# Interface changes in a minibinder against N-(5'-phosphoribosyl)anthranilate isomerase

The target was N-(5'-phosphoribosyl)anthranilate isomerase from Planctomycetota.

Target sequence: MIERVRIKICGITDEDALNASVQGGADLVGFVHWPGSPRHVSISRAESLAAGLPETVTPVGLFVDEDPDVMLSSPFRWIQLHGNEDESLCRTLADAGKSIIRGIHFDDEDIRRWQACSHVERLLVDGSKVGGTGETFDHDRLSPHMTPEAGPILLAGGLSPDNVADAVRRVHPWGVDVSSGVESTRGRKDPKRILQFCDAVRRATTHSE

Starting binder: MSEAARRKARRQAREFRETMGEDMERAAYLIERIEEAIESGAPPEEVLELISKLEAVLERMARKVRVEREELRAAQ

All structures and outcomes below were computed, and no affinity was measured.

## 1. E18Q, D23S, L30I and K64E

With E18Q, D23S, L30I and K64E, predicted binding was greatly weakened relative to the starting design, which remained the template. On the binder's first helix, Gln18 gave up a salt bridge to target Arg6, Ser23 removed a negative charge near target Glu121, and Ile30 preserved contact with target Glu149. On the second helix, Glu64 paired with target Arg77 but turned a salt bridge with Glu121 into a like-charge encounter. Binder Arg14 also lost its hydrogen bonds. These losses probably outweighed any relief at position 23.

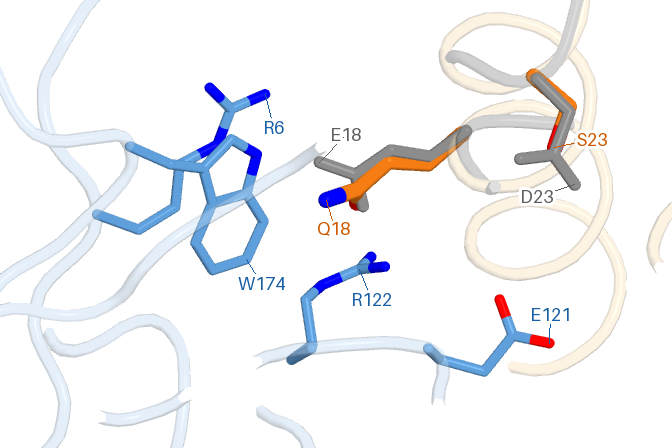
E18Q and D23S near target Arg6, Glu121, Arg122 and Trp174, with old side chains gray, new ones orange and target residues blue. Only one of the repeated predictions is pictured each time, with dashes for its possible hydrogen bonds; the text counts only contacts that most of the models share.

## 2. R7Y and R66K

For the binder carrying R7Y and R66K, predicted association was disfavored relative to the template. Binder Arg7 had donated hydrogen bonds to the backbone of target Ala51 and Leu53, whereas tyrosine only grazed that loop. Lys66, on the second helix, kept the charge of arginine but not its salt bridge with target Asp95. Arginine's reach and broad donor group may have mattered at either site.

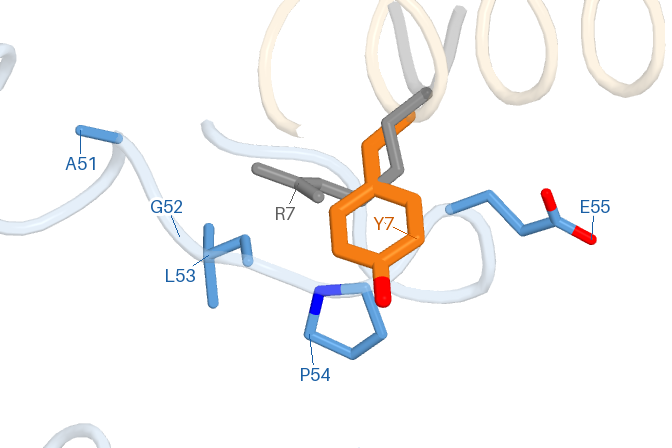
R7Y beside the target loop from Ala51 to Glu55.

## 3. R7N, E18Y, R26A and A56Q

This trial examined R7N, E18Y, R26A and A56Q, which were predicted to reduce binding sharply. No reliable pose emerged, so only the former contacts could guide interpretation. Binder Arg7 and Arg26 had bonded to target backbone at Ala51 and Leu53, and at Glu149, respectively, while Glu18 had paired with target Arg6. The shorter Asn7 and Ala26 plausibly left the first helix poorly anchored. Binder Ala56 had made only marginal contact.

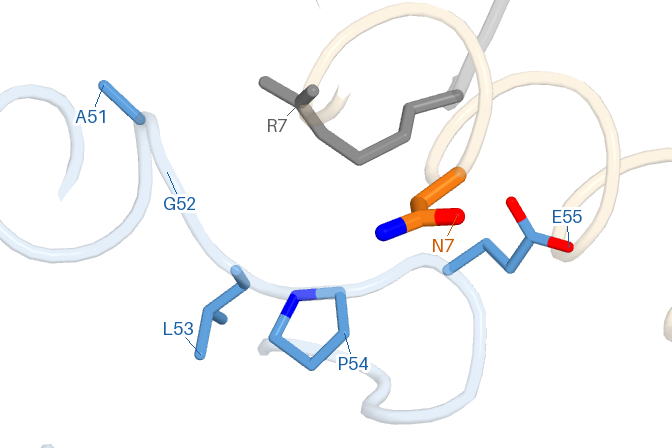
R7N laid onto the template's pose, beside target Ala51 to Glu55.

## 4. R11W and R60T

By the model's reckoning, the variant with R11W and R60T was a far weaker binder than the template. Its placement was uncertain. Binder Arg11 had hydrogen-bonded to the backbone of target Leu53, Pro54 and Val57 while lying against Glu55 and Pro59. A rigid indole with a single donor could hardly have reproduced that arrangement, although replacing binder Arg60, which had rested on target Ser118, may also have contributed.

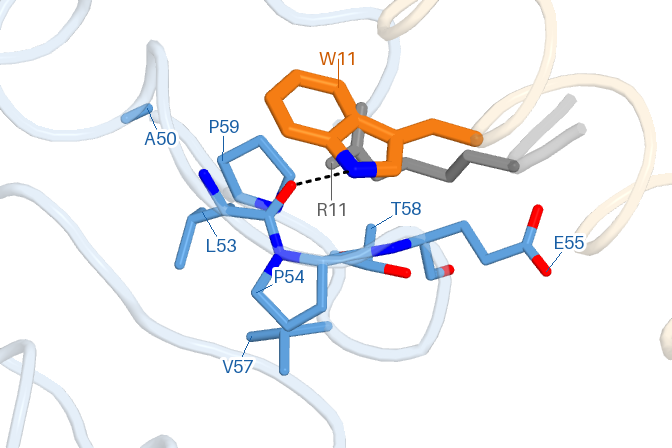
R11W among target Leu53, Pro54, Glu55, Val57 and Pro59.

## 5. A4E, K8I, Q12N and Y29V

Together, A4E, K8I, Q12N and Y29V in the binder's first helix favored predicted binding, and this variant became the template. Where alanine had made no stable contact, Glu4 met target Ala51 and hydrogen-bonded to the Gly52 backbone. Binder Asn12 settled against target Arg77, which glutamine had only brushed. Val29 retained target Pro148 but not Glu149, and position 8 stayed clear of the target. The added contacts near the helix's start may have offset the backbone hydrogen bonds lost by binder Arg7 and Arg26, but no change was isolated.

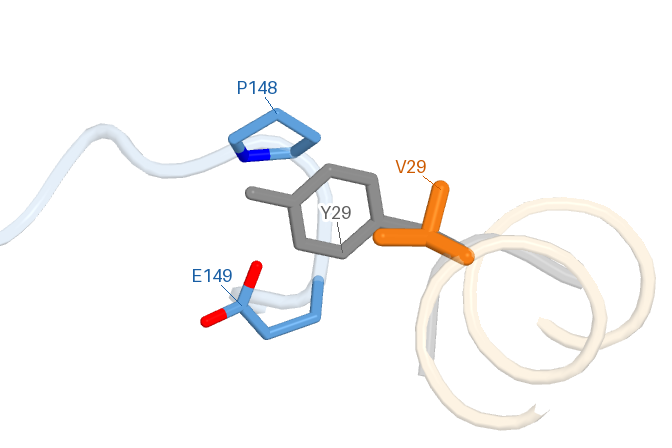
Y29V beside target Pro148 and Glu149.

## 6. R33N and R63P

The predicted effect of R33N and R63P was a large fall in target engagement. The complex could not be modelled with confidence. Binder Arg33 had formed a salt bridge with target Glu149, and Arg63 had touched target Ala94 and bonded to the Ser118 backbone. Asparagine removed the first charge pair, and proline, which lacks a backbone amide hydrogen, may have distorted the second helix.

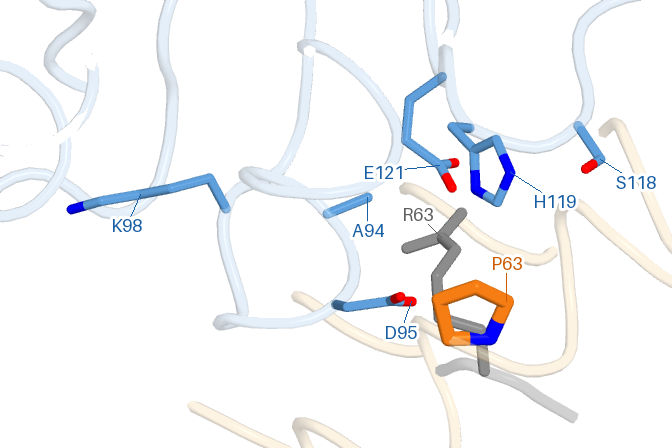
R63P laid onto the template's pose, near target Ala94, Asp95, Ser118 and His119.

## 7. R7I, R14Y, T19S and R60I

With R7I, R14Y, T19S and R60I, computed binding was much weaker than the template's. Binder Ile7 largely withdrew from the target loop, and Ser19 lost threonine's packing against target Trp78 and Glu121. Tyr14 and Ile60 still touched target Thr56 and Ser118, respectively, but lacked the arginines' hydrogen bonds, to Glu55 and Thr58 in the first case and to the Cys117 and Val120 backbone in the second. Packing alone apparently made a poor substitute.

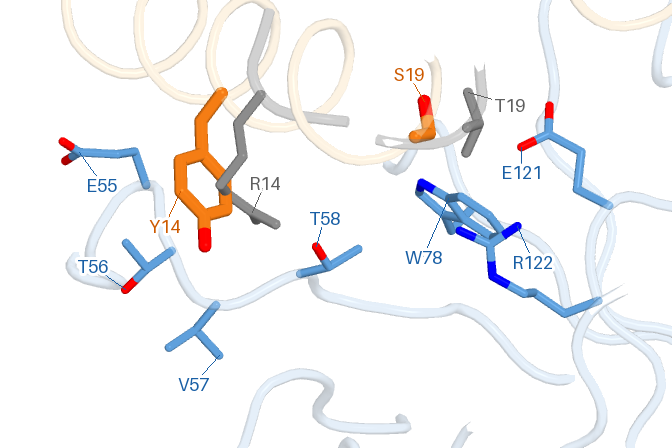
R14Y and T19S near target Glu55, Thr56, Thr58, Trp78 and Glu121.

## 8. R10L and R11M

For the binder carrying R10L and R11M, association was predicted to be less favorable than for the template. Both new side chains still lay against target Glu55, and Met11 also kept target Pro59. What disappeared was polar: the salt bridge from binder Arg10 to Glu55 and the backbone hydrogen bonds from Arg11. Binder Glu4 also lost its contacts. The loop thus seemed to require charge and hydrogen-bond donors as well as shape.

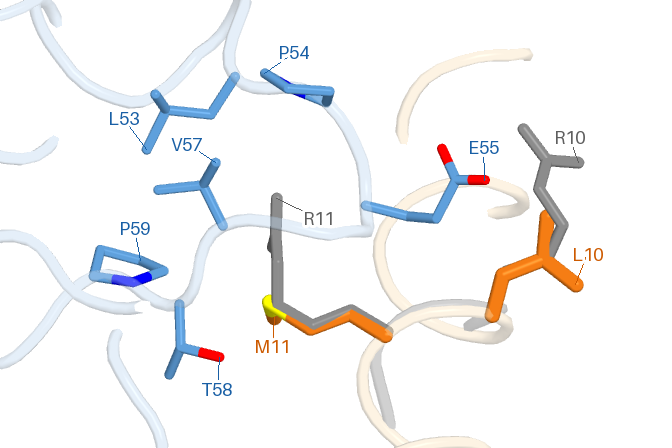
R10L and R11M beside the target segment from Leu53 to Pro59.

## 9. E4N, R11K, N12Q and R14H

The changes E4N, R11K, N12Q and R14H were predicted to reduce binding substantially. Binder Lys11 reached the backbone of target Val57 but no longer that of Leu53 or Pro54, suggesting that positive charge could not replace the spread of a guanidinium group. Binder Asn4 and His14 lost steady contact with the target, whereas Gln12 stayed against target Arg77.

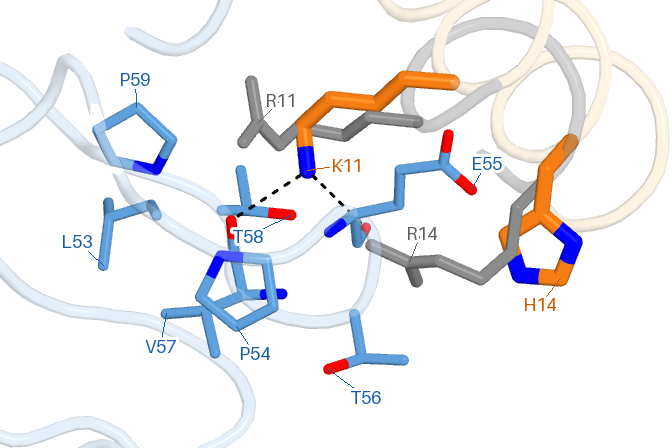
R11K and R14H beside target Leu53 to Pro59.

## 10. R11V, R14T, R26E and R60W

The model rated the variant with R11V, R14T, R26E and R60W a much weaker binder than the template. It found no dependable pose. Binder Arg11, Arg14 and Arg60 had all donated hydrogen bonds to target backbone, which their replacements were ill suited to repeat. Binder Arg26 had lain along target Glu149, Ala150 and Gly151, where a glutamate could have been repelled.

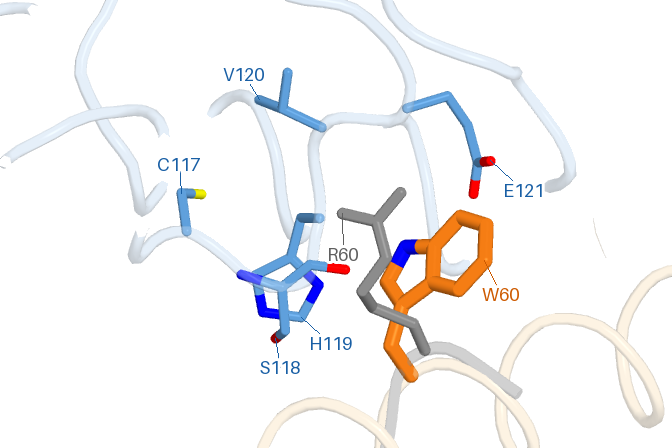
R60W laid onto the template's pose, beside target Cys117 to Glu121.

## 11. V29F and R63L

V29F and R63L together had an essentially neutral influence on predicted binding, and the template was kept. Binder Phe29 added target Glu149 to the existing Pro148 contact. Leu63 remained against target Ala94 but lost the hydrogen bond to the Ser118 backbone. Either the effects cancelled or neither mattered much.

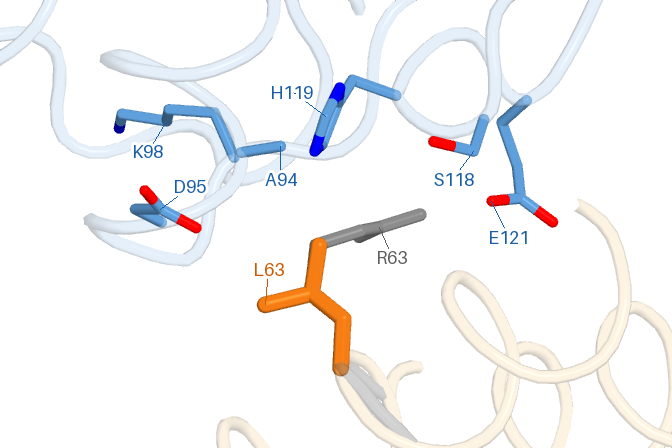
R63L near target Ala94, Asp95, Ser118 and His119.

## 12. R63N and E68R

Under R63N and E68R, predicted engagement was comparable to that of the template, which was retained. Neither new second-helix residue held the target, so the contacts with target Ala94 and Ser118 and the salt bridge from binder Glu68 to target Arg77 were lost. New hydrogen bonds, from binder Asn12 to Arg77 and from binder Arg26 to the target Glu149 backbone, may have compensated. Arginine at position 63 appeared dispensable.

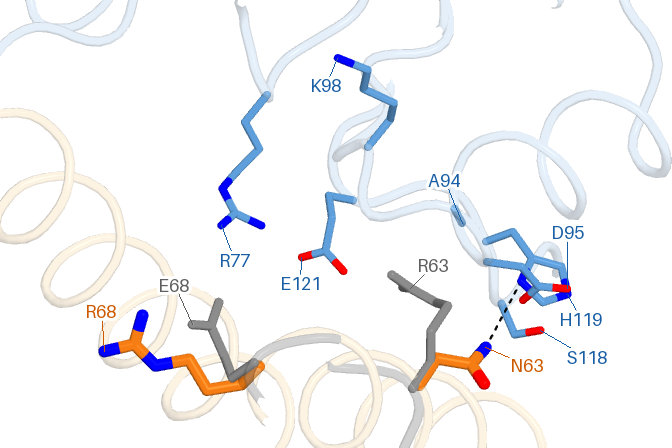
R63N and E68R near target Arg77, Ala94 and Ser118.

## 13. E15T and K53L

With E15T and K53L, predicted binding improved relative to the template, and both changes were carried forward. Binder Thr15 gave up glutamate's contacts with target Thr58 but kept a hydrogen bond to Trp78 and fitted against both Trp78 and Arg77. On the second helix, Leu53 found target Ala116, where lysine had made no lasting contact. Nearby, binder Ala56 met target Ser118. Binder Arg26 bonded to the target Glu149 backbone, while Arg14 released that of Glu55. Closer nonpolar packing was a plausible cause, though the credit could not be divided.

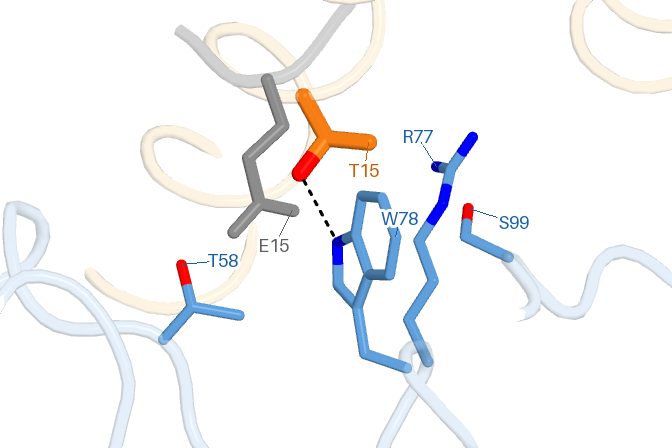
E15T beside target Thr58, Arg77, Trp78 and Ser99.

## 14. N12Q, T15E, V29Y and L53K

For the binder carrying N12Q, T15E, V29Y and L53K, modelled association was disfavored relative to the new template. These changes restored the starting residues. Binder Glu15 regained target Thr58, Gln12 touched target Arg77, and Tyr29 covered the same target residues as valine. However, binder Lys53 left target Ala116, Ala56 left Ser118, and Arg33 lost its salt bridge with Glu149. Hydrogen bonds gained by binder Arg14 and Arg60 evidently did not make up the difference.

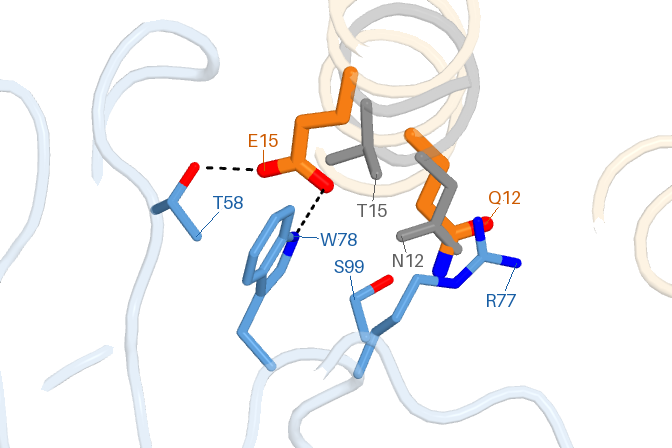
T15E and N12Q near target Thr58, Arg77, Trp78 and Ser99.

## 15. V47T and E71D

V47T and E71D were predicted to do little to binding, so the template stood. Both lay on the binder's second helix. Position 47 made no stable target contact with either residue, and shortening Glu71 removed only a glancing approach to target Gly97.

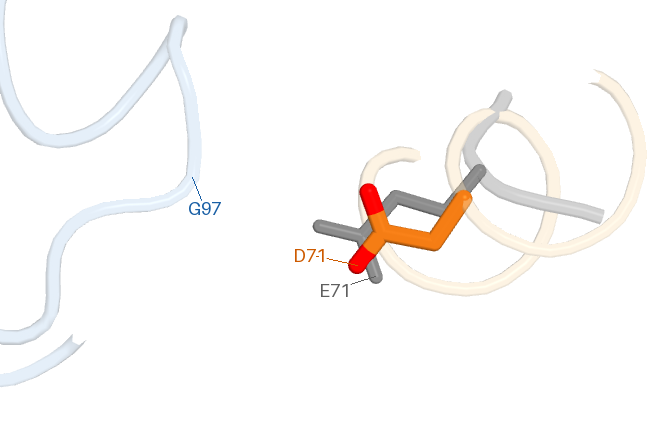
E71D near target Gly97.

## 16. R14Y, E22K, L53V and V67L

According to the model, the variant with R14Y, E22K, L53V and V67L was a far weaker binder than the template. Binder Glu22 had paired with target Arg122 and hydrogen-bonded to Trp174; lysine instead reached target Glu3 and Pro152. Binder Tyr14, Val53 and Leu67 lost or loosened the packing against target Thr56, Ala116 and Gly97, respectively. The new salt bridge seemingly could not offset such widespread losses.

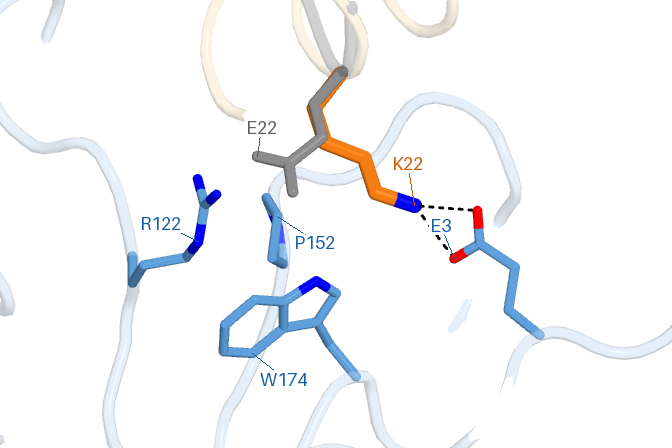
E22K among target Glu3, Arg122, Pro152 and Trp174.

## 17. R7K, E59L, R60H and R63Y

Combined, R7K, E59L, R60H and R63Y strongly disfavored predicted binding. The binder adopted a different pose, with His60 and Tyr63 against target Asp65 to Pro68, while Lys7 and Leu59 made no stable contact. In the template, binder Arg7 had bonded to the target Leu53 backbone, and Glu59, Arg60 and Arg63 to the target segment from Cys117 to His119. Removing these anchors together probably released the original site.

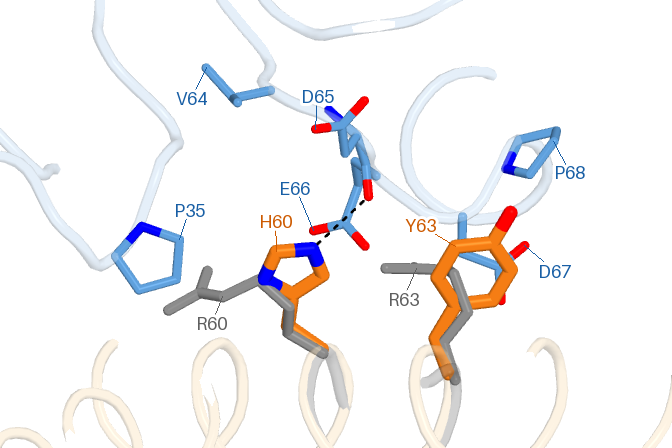
R63Y and R60H near target Asp65 to Pro68, with the old binder laid onto the new pose.

## What the predictions favor

The best design came from trial 13 and carried A4E, K8I, Q12N, E15T, Y29V and K53L. Its interface was confidently modelled, and it was predicted to bind better than the starting design.

Final binder: MSEEARRIARRNARTFRETMGEDMERAAVLIERIEEAIESGAPPEEVLELISLLEAVLERMARKVRVEREELRAAQ

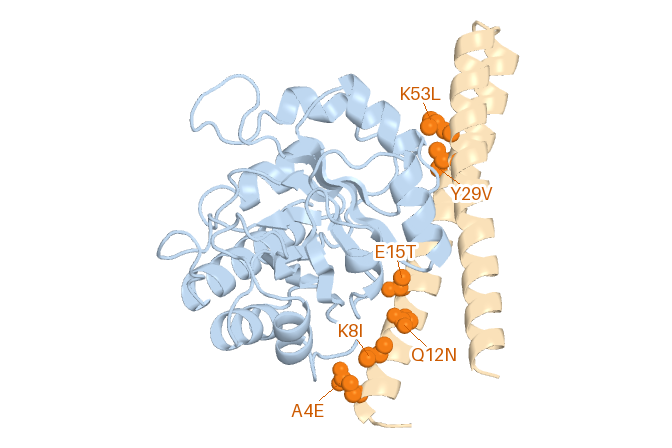
The final complex, with the target pale blue, the binder pale orange and side chains that differ from the start as orange spheres.

Because changes were always combined, preferences at single positions remained inferences. Along the target segment from Ala51 to Pro59, the predictions favored arginine at binder positions 7, 10, 11 and 14, with Glu4 alongside. Arg7 and Arg11 supplied donors to exposed backbone, Arg10 paired with target Glu55, and Arg14 rested on Thr56. Further along, they favored threonines at binder positions 15 and 19 against target Trp78, Glu22 facing target Arg122 and Trp174, and Arg26 and Arg33 around target Glu149.

On the second helix, the predictions favored a nonpolar Leu53 against target Ala116, Arg60 at the target Cys117 backbone, and positive Lys64 and Arg66 opposite target Glu121 and Asp95. Binder positions 29, 47, 63, 68 and 71 tolerated some substitution. The changes to avoid were replacing the backbone-binding arginines at positions 7, 11 and 60, even with lysine at the first two, reversing the charge at 22, 26 or 64, and putting proline into the second helix.